# Substitutions in a minibinder against septicolysin

The target is the bacterial protein septicolysin.

Target sequence: MKLAEALLLRSEYQTQLESLEERISSNLKIQEGDTPTEDPKELLQRAEALSGELCTLVQRINRTNHALTLEGGETLSDALARRDMLRTRRQMLSRLIQTANQRDYRLTHSEVRMVLTLDLGALQREMDRLSKEFRELDTRIQGLNWTCDLLD

Starting binder sequence: GLDDLSADEQLELLQKLARKATRKTYKEILKLGKKIKKYIKKNGGGSEENKQILKLIDMVMQDVEDNEYIEIFQ

The predicted pose of the binder on its target:
Amino acid sequence: MKLAEALLLRSEYQTQLESLEERISSNLKIQEGDTPTEDPKELLQRAEALSGELCTLVQRINRTNHALTLEGGETLSDALARRDMLRTRRQMLSRLIQTANQRDYRLTHSEVRMVLTLDLGALQREMDRLSKEFRELDTRIQGLNWTCDLLD
Amino acid sequence: GLDDLSADEQLELLQKLARKATRKTYKEILKLGKKIKKYIKKNGGGSEENKQILKLIDMVMQDVEDNEYIEIFQ
């Protein structure tokens, strides 16, 4: 399977495990004399089996990320970390810009004035620069995700 | 309910939820964001203050969408 397909399957397995936990929890305690809607012992066995498959899938994804490289020699694993940091930096700026544009409605006294201590336009330009760098790196990462096979 | 909160308070609620978002909550937070936008448009009458709040909601929702994307394709 392609690496991108494995990433989607990992996400699906994580969703299924969350669903199984909710279904077990809903059937864990019942009123005396009632029958559970689903057998929690069977659901727990399915969750244990799915956990094992998810663990194996995660291990194969990690091995693949360490084995693949981008143009320039950077590993896919390193590129993923760099993309995540670009997102983190951009979202910090996004939150600062939100704060800067948010009304101070909790300050009810007209004698209190709030001023910006950073250049909002500069924050917006840097956020745009980080967004571009993120998209360019993400394009290379997605190229590998869809063209490379998941390793054993 | 939402009718108990001002537009500013609805934005702040969405911001707080977005910062603690997990894979279980991304879709619910985005759905809530869409609901808040509809509520503000219906009850705000198109004021400039509410137009700014709607833009900030869009920024919050974009951040949540990006986090959901990265969690899948990390």
């Amino acid at each position: 399977m392609k690496l991108a397909e494995a990433l989607l399957l990992r996400s699906e397995y994580q969703t299924q495990l969350e669903s199984l936990e909710e279904r077990i929890s809903s059937n864990l305690k019942i009123q005396e004399g009632d029958t559970p809607t689903e057998d929690p012992k069977e659901l727990l066995q399915r969750a244990e089996a799915l956990s094992g498959e998810l663990c194996t899938l995660v291990q194969r994804i990690n091995r693949t990320n360490h084995a693949l490289t981008l143009e320039g020699g950077e590993t896919l694993s390193d590129a993923l970390a760099r993309r995540d940091m670009l997102r983190t930096r951009r979202q910090m700026l996004s939150r600062l810009i939100q704060t800067a544009n948010q009304r101070d409605y909790r300050l009810t006294h007209s004698e209190v004035r709030m001023v910006l201590t950073l250049d909002l336009g500069a924050l917006q330009r840097e956020m745009d620069r980080l967004s571009k760098e993120f998209r360019e790196l993400d394009t290379r990462i997605q190229g590998l995700n869809w063209t490379c096979d998941l390793l054993d | 309910g939402l009718d108990d909160l001002s537009a500013d308070e609805q934005l702040e609620l969405l911001q707080k939820l977005a910062r603690k978002a997990t894979r279980k909550t991304y879709k619910e937070i985005l759905k809530l964001g869409k609901k808040i936008k509809k509520y503000i448009k219906k009850n705000g009458g198109g004021s400039e203050e509410n137009k700014q709040i709607l833009k900030l909601i869009d920024m919050v929702m974009q951040d949540v969408e990006d986090n959901e994307y990265i969690e899948i394709f990390q």

All structures and outcomes here were computed, not measured, and each effect comes from comparing predicted interfaces.

## 1. Q15L and I72L

The predicted interaction between the target and the Q15L/I72L variant suffered badly relative to the parent sequence, here the starting binder. In the binder's first helix, Q15 had hydrogen-bonded to target Q98 and Q102. In its third helix, I72 had rested against target S11 and made a backbone hydrogen bond to R10. The variant could not be placed reliably on the target. Leucine cannot replace glutamine's side-chain hydrogen bonds, but either substitution could have been responsible, and neither was kept.

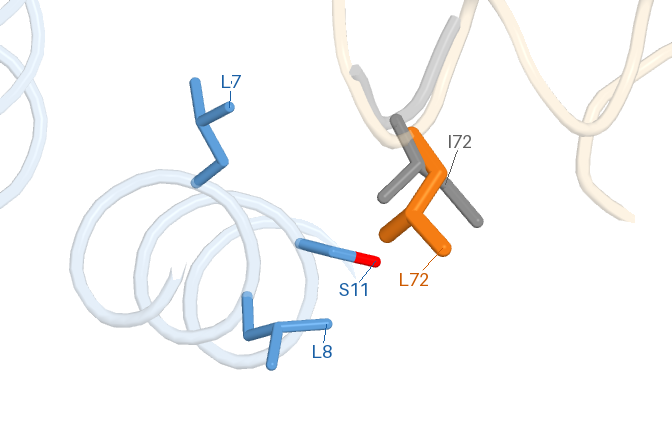
I72L is shown near target L7, L8 and S11, with the old side chain gray, the new one orange and target residues blue. These views use one predicted model apiece and draw its polar contacts as dashes; some don't hold up in repeat predictions, and the text doesn't count them.

## 2. R19K

Under R19K, the predicted interaction was essentially unaffected. R19, in the binder's first helix, had lain against target R95, bringing like charges together. The lysine made no lasting contact with the target. Losing a touch and relieving a repulsion may have cancelled out, or the position may matter little. The parent sequence stayed as it was.

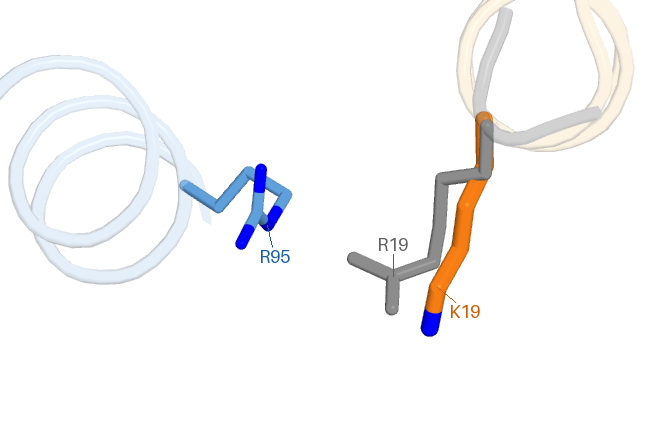
R19K is shown beside target R95.

## 3. Q52L

Q52L was a predicted improvement. Q52, in the third helix, had only grazed target N101, whereas leucine settled against it. A nonpolar side chain probably covered this surface better than a flexible amide. The gain came despite losses in the binder's first helix, where D8 gave up its salt bridge to target R103, E9 its contact with target Y105, and E12 its hydrogen bond to that tyrosine. This design became the parent sequence.

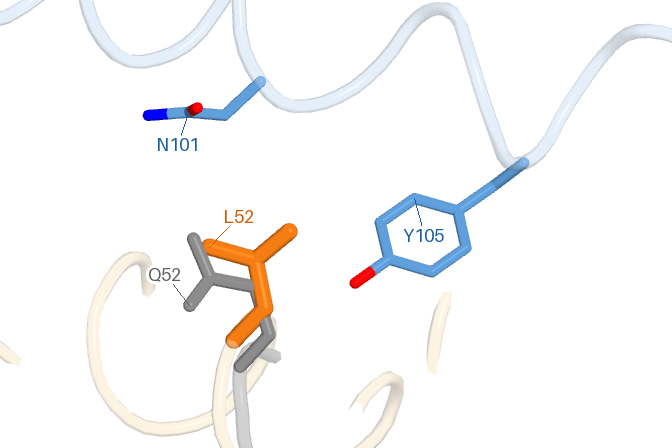
Q52L is shown with target N101 and Y105.

## 4. L56N

Against the target, L56N made for a binder of about the same predicted strength. L56, one helical turn beyond L52, had leaned on target Q98 and N101. Asparagine kept the contact with Q98 and added hydrogen bonds to its backbone and to N101. The binder's D8–R103 salt bridge and E12–Y105 hydrogen bond with the target also returned. The new bonds may only have repaid the cost of taking an amide out of water. The substitution was not adopted here.

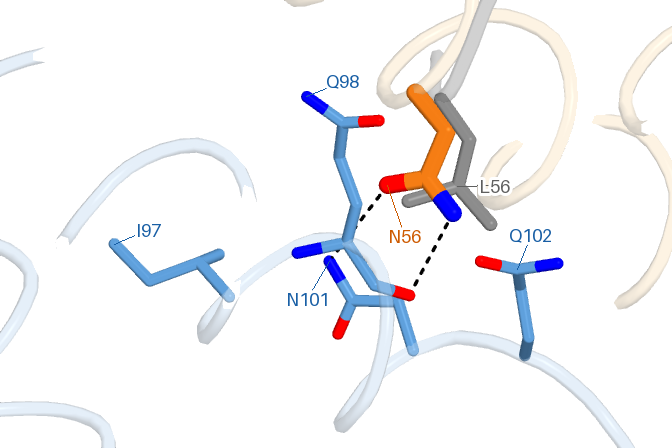
L56N is shown among target I97, Q98, N101 and Q102.

## 5. R23Q

The R23Q variant lost a great deal of predicted affinity. From the loop after the binder's first helix, R23 had formed a salt bridge with target E18 and hydrogen bonds to Q14, T15 and the backbone of S11. With glutamine, no dependable binding arrangement emerged. Glutamine is shorter and uncharged, so the result suggested that this polar patch needed arginine's reach, its charge, or both. R23 was retained.

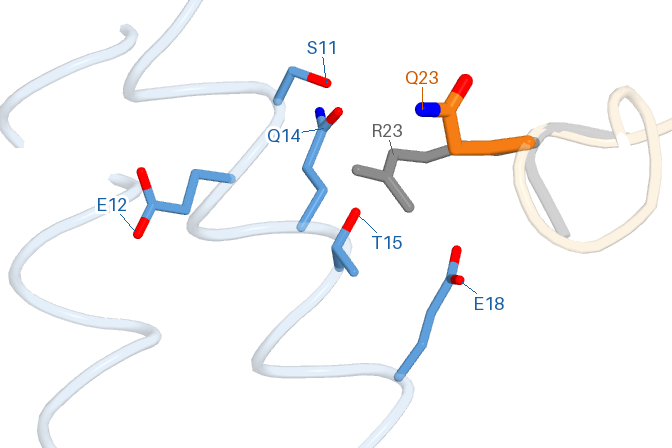
R23Q is shown facing target S11, E12, Q14, T15 and E18.

## 6. F73K

With F73K, binding was expected to fall far below that of the parent sequence. F73, at the end of the third helix, had nestled against target L8 and Q142 while its backbone hydrogen-bonded to R83. Lysine merely brushed target L7. The binder also lost the hydrogen bonds from R23 to target Q14 and from the I72 backbone to target R10. A flexible, charged side chain was probably a poor substitute for a ring on this partly hydrophobic surface, and it was discarded.

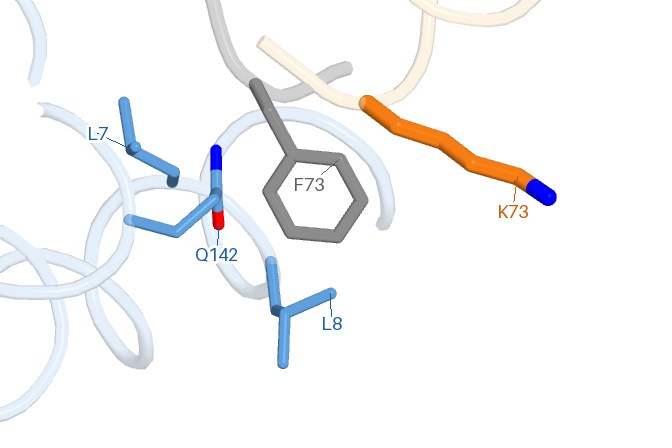
F73K is shown near target L7, L8 and Q142.

## 7. N67Y and Q74Y

The modelled interaction between the target and the N67Y/Q74Y variant deteriorated sharply. N67, in the third helix, had hydrogen-bonded to target R87 and Q91. Q74, the binder's last residue, had touched target L7 and L80 and hydrogen-bonded to target N65. The prediction gave no trustworthy complex for the variant. Bulky rings may have crowded sites that had held smaller amides, though their effects could not be separated. Both were dropped.

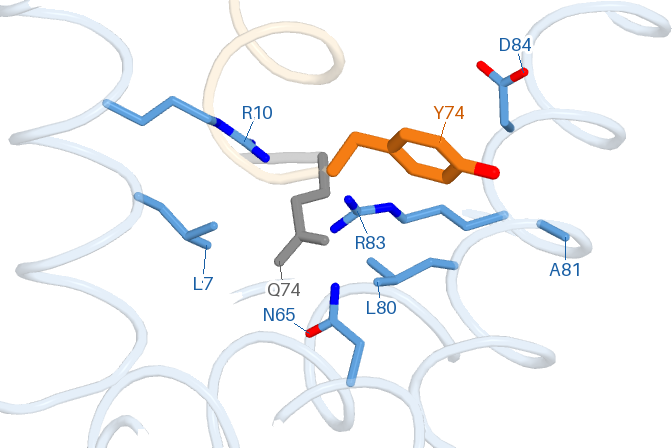
Q74Y is shown with target L7, R10, N65, L80, A81, R83 and D84.

## 8. L56N and M59L

Under L56N and M59L together, the predicted interaction was favoured. N56 again replaced leucine's nonpolar contacts with a mix of packing and hydrogen bonds at target Q98 and N101. One turn along, M59 had lain across target S94, I97 and Q98, and leucine exchanged the S94 contact for one with M127. Binder D8 regained target R103, and binder E12 regained target Y105.

Since L56N alone had been neutral in design 4, the gain pointed to M59L, at least alongside N56. Leucine plausibly fitted the hydrophobic patch of I97 and M127 more snugly. Both substitutions entered the parent sequence.

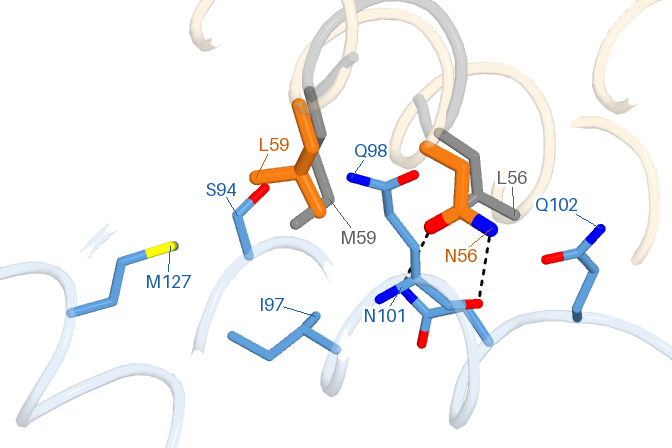
M59L and L56N are shown with target S94, I97, Q98, N101, Q102 and M127.

## 9. N56Y

N56Y was a large predicted setback. Tyrosine touched target I97, Q98 and N101 and still hydrogen-bonded to N101, but lacked asparagine's bond to the Q98 backbone. Binder Q74 picked up target L80, while binder D8 and E12 came away from target Y105. Leucine had been tolerated without that backbone bond, so bulk was the likelier problem: the ring may have shifted the binder enough to disturb its first helix. N56 stayed.

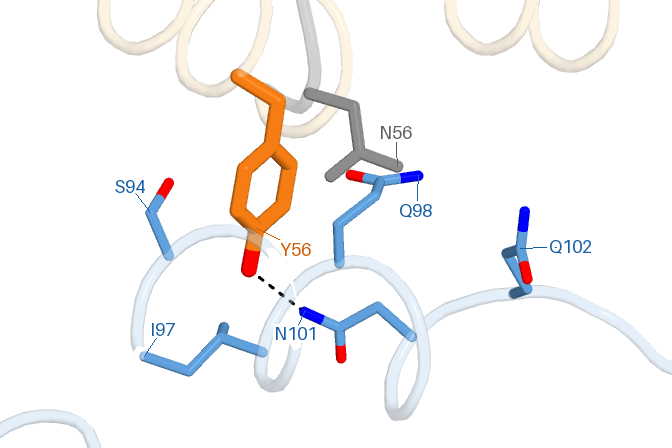
N56Y is shown among target S94, I97, Q98, N101 and Q102.

## 10. L59Q

Against the target, L59Q made for a much worse predicted binder. Leucine's contacts with target I97, Q98 and M127 gave way to glancing ones with R90, S94 and Q98. Binder D8 lost target R103 and Y105, and binder E12 lost its hydrogen bond to Y105. Glutamine resembles the previously tolerated methionine in length, so its polarity probably explained its failure to engage the hydrophobic patch. It was not kept.

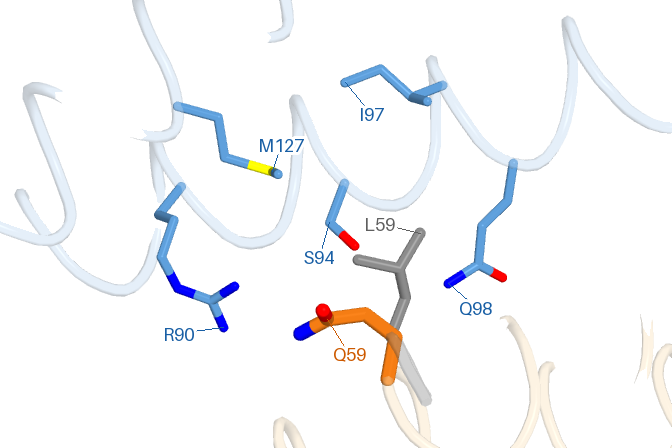
L59Q is shown with target R90, S94, I97, Q98 and M127.

## 11. L59V

The L59V variant lost much of its predicted affinity. Valine only skimmed target S94 and Q98, leaving leucine's partners I97 and M127 untouched, and binder E12 lost its hold on target Y105 and R106. Being nonpolar was evidently not enough. Valine is shorter than leucine or methionine and branches next to the backbone, which probably kept it from reaching the patch. L59 remained.

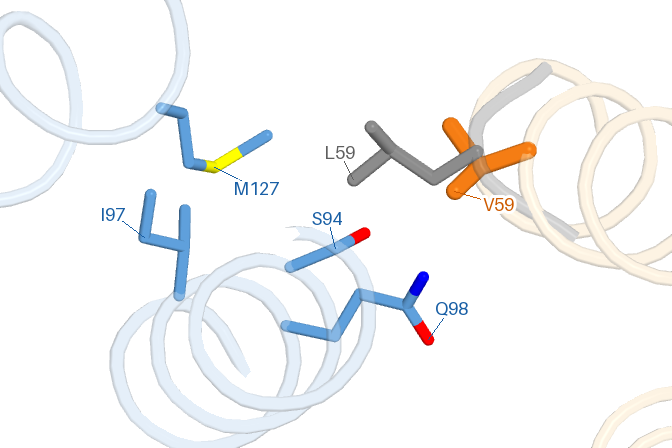
L59V is shown near target S94, I97, Q98 and M127.

## 12. K24R

With K24R, binding was expected to stay level with the parent sequence. K24, beside R23 in the binder's loop, had rested on target E18 and formed a salt bridge with E22. Arginine kept the E18 contact and paired with target E21 instead. This acidic stretch seemed to accommodate either long, positive side chain. The parent sequence kept its lysine.

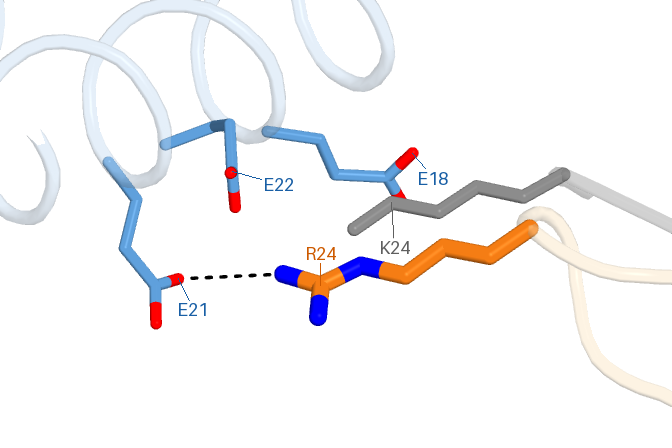
K24R is shown facing target E18, E21 and E22.

## 13. F73Y

The predicted interaction between the target and the F73Y variant was little changed. Tyrosine preserved phenylalanine's contacts with target L8 and Q142 and the backbone hydrogen bond to R83. A contact with target L7 disappeared, as did the packing between binder E12 and target Y105. Set beside F73K, this suggested that the ring was the useful feature and that a hydroxyl added nothing. F73 was left in place.

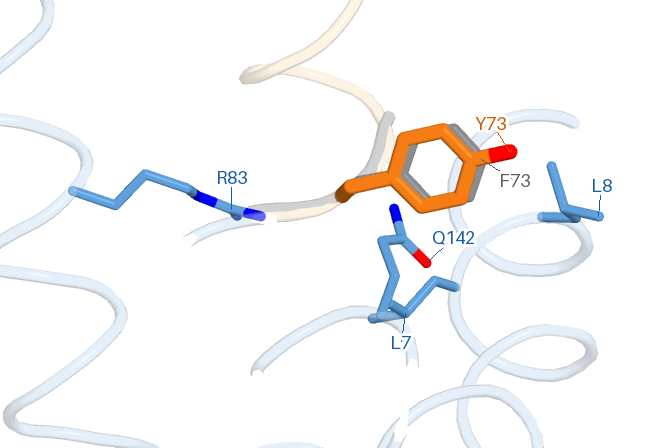
F73Y is shown with target L7, L8, R83 and Q142.

## 14. I70L and E71D

Under I70L and E71D, both in the third helix, the modelled interaction was strengthened. L70 met the same target residues as isoleucine had: R83, R87 and F134. E71 had lightly touched target R10, and the shorter aspartate had no persistent partner. The additions came at binder Q74, which now lay against target L80 and D84 and hydrogen-bonded to the L80 backbone.

The contacts at the substituted positions did not explain the gain. The pair may have let the binder's tail seat better, but neither was tested alone. Both were carried into the parent sequence.

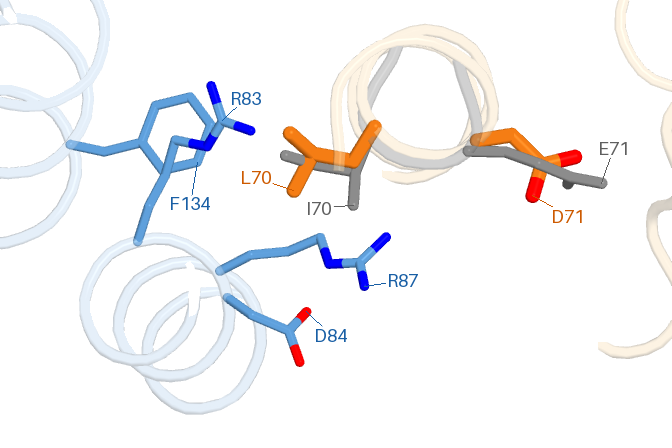
I70L and E71D are shown with target R83, D84, R87 and F134.

## 15. R23K and L59I

R23K with L59I was a major predicted setback. K23 hydrogen-bonded to target S11 and Q14 but lacked arginine's salt bridge to E18. I59, like valine, made only faint contact with target S94 and Q98 and missed I97 and M127. Binder N56 lost its hydrogen bonds to target Q98 and N101, and binder R19 came close to the like-charged target R95. Branching next to the backbone again looked unsuitable at position 59, although the loss could not be assigned to one substitution. Neither was kept.

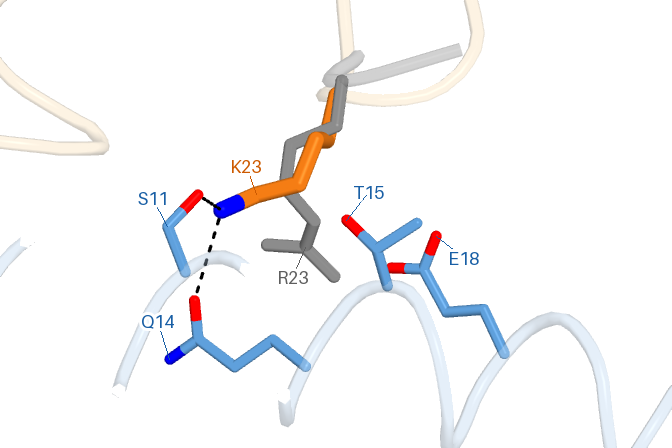
R23K is shown near target S11, Q14, T15 and E18.

## 16. R23H and F73M

Against the target, R23H with F73M made for a far weaker predicted binder. H23 touched and hydrogen-bonded to target E18, but arginine's salt bridge and its contact with Q14 were gone. M73 retained the backbone hydrogen bond to target R83 without the ring's contacts with L8 and Q142. Histidine is short and mostly neutral, and methionine lacks a broad, flat face, so either could have contributed. The parent sequence was unchanged.

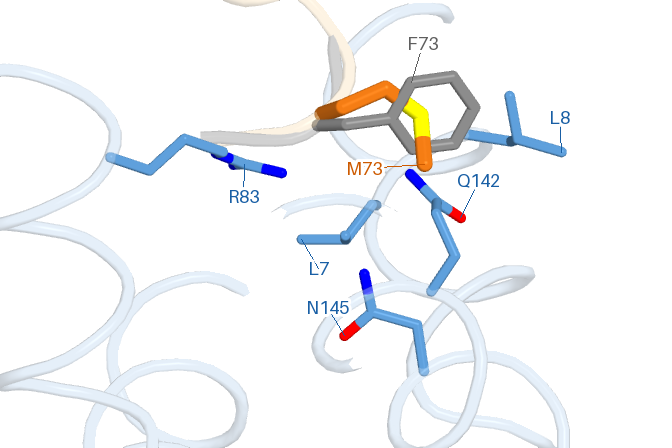
F73M is shown with target L7, L8, R83, Q142 and N145.

## 17. N67D

The N67D variant lost predicted affinity. Aspartate turned asparagine's hydrogen bond with target R87 into a salt bridge and kept a hydrogen bond to Q91, while binder Q74 slipped off target L80. The local contacts did not account for the decline. One possibility was that another negative charge was costly near the binder's own D63, D66 and D71. N67 was retained.

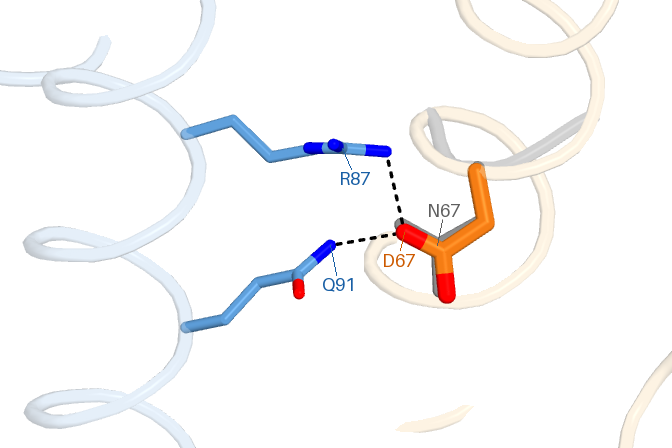
N67D is shown beside target R87 and Q91.

## The resulting binder and what the target favours

The best binder was design 14, which carried Q52L, L56N, M59L, I70L and E71D and was predicted to bind far better than the starting sequence, with a confidently modelled interface.

Final binder sequence: GLDDLSADEQLELLQKLARKATRKTYKEILKLGKKIKKYIKKNGGGSEENKLILKNIDLVMQDVEDNEYLDIFQ

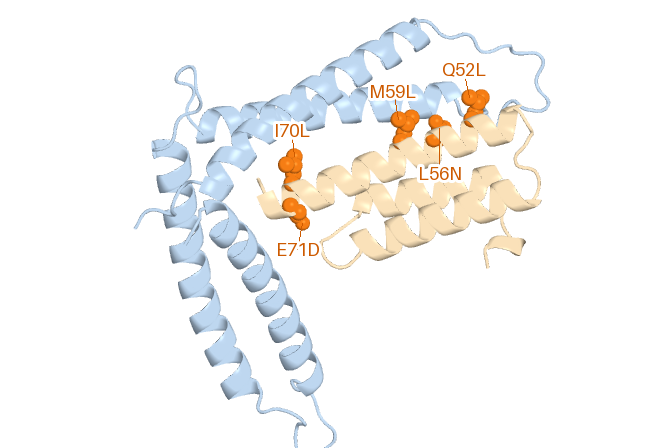
The whole final complex is shown with the target pale blue, the binder pale orange and the side chains that differ from the start as orange spheres.

The predictions favoured a third helix whose side chains closely matched the target in shape. Binder position 59 did best with leucine, reaching target I97 and M127. Position 52 preferred leucine to glutamine against target N101, and position 56 accepted a medium-sized leucine or asparagine beside target Q98. Position 73 favoured an aromatic ring against target L8 and Q142. L70, against target R83, R87 and F134, was supported only together with D71.

Among the polar contacts, the predictions favoured arginine at binder position 23 facing target Q14 and E18, either lysine or arginine at 24, and neutral asparagine at 67 between target R87 and Q91. Binder Q15, I72 and Q74 also contacted the target but were changed only in pairs. Other contacts in the final model were never tested by substitution: binder D8 and E49 with target R103, D63 with Q91 and S94, D66 with R90, and Y69 with D138 and Q142.

The predictions argued against tyrosine at binder position 56, polar or short β-branched residues at 59, glutamine at 23, lysine at 73 and aspartate at 67. An added hydrogen bond or salt bridge did not by itself improve predicted binding, so each substitution was best judged across the whole interface.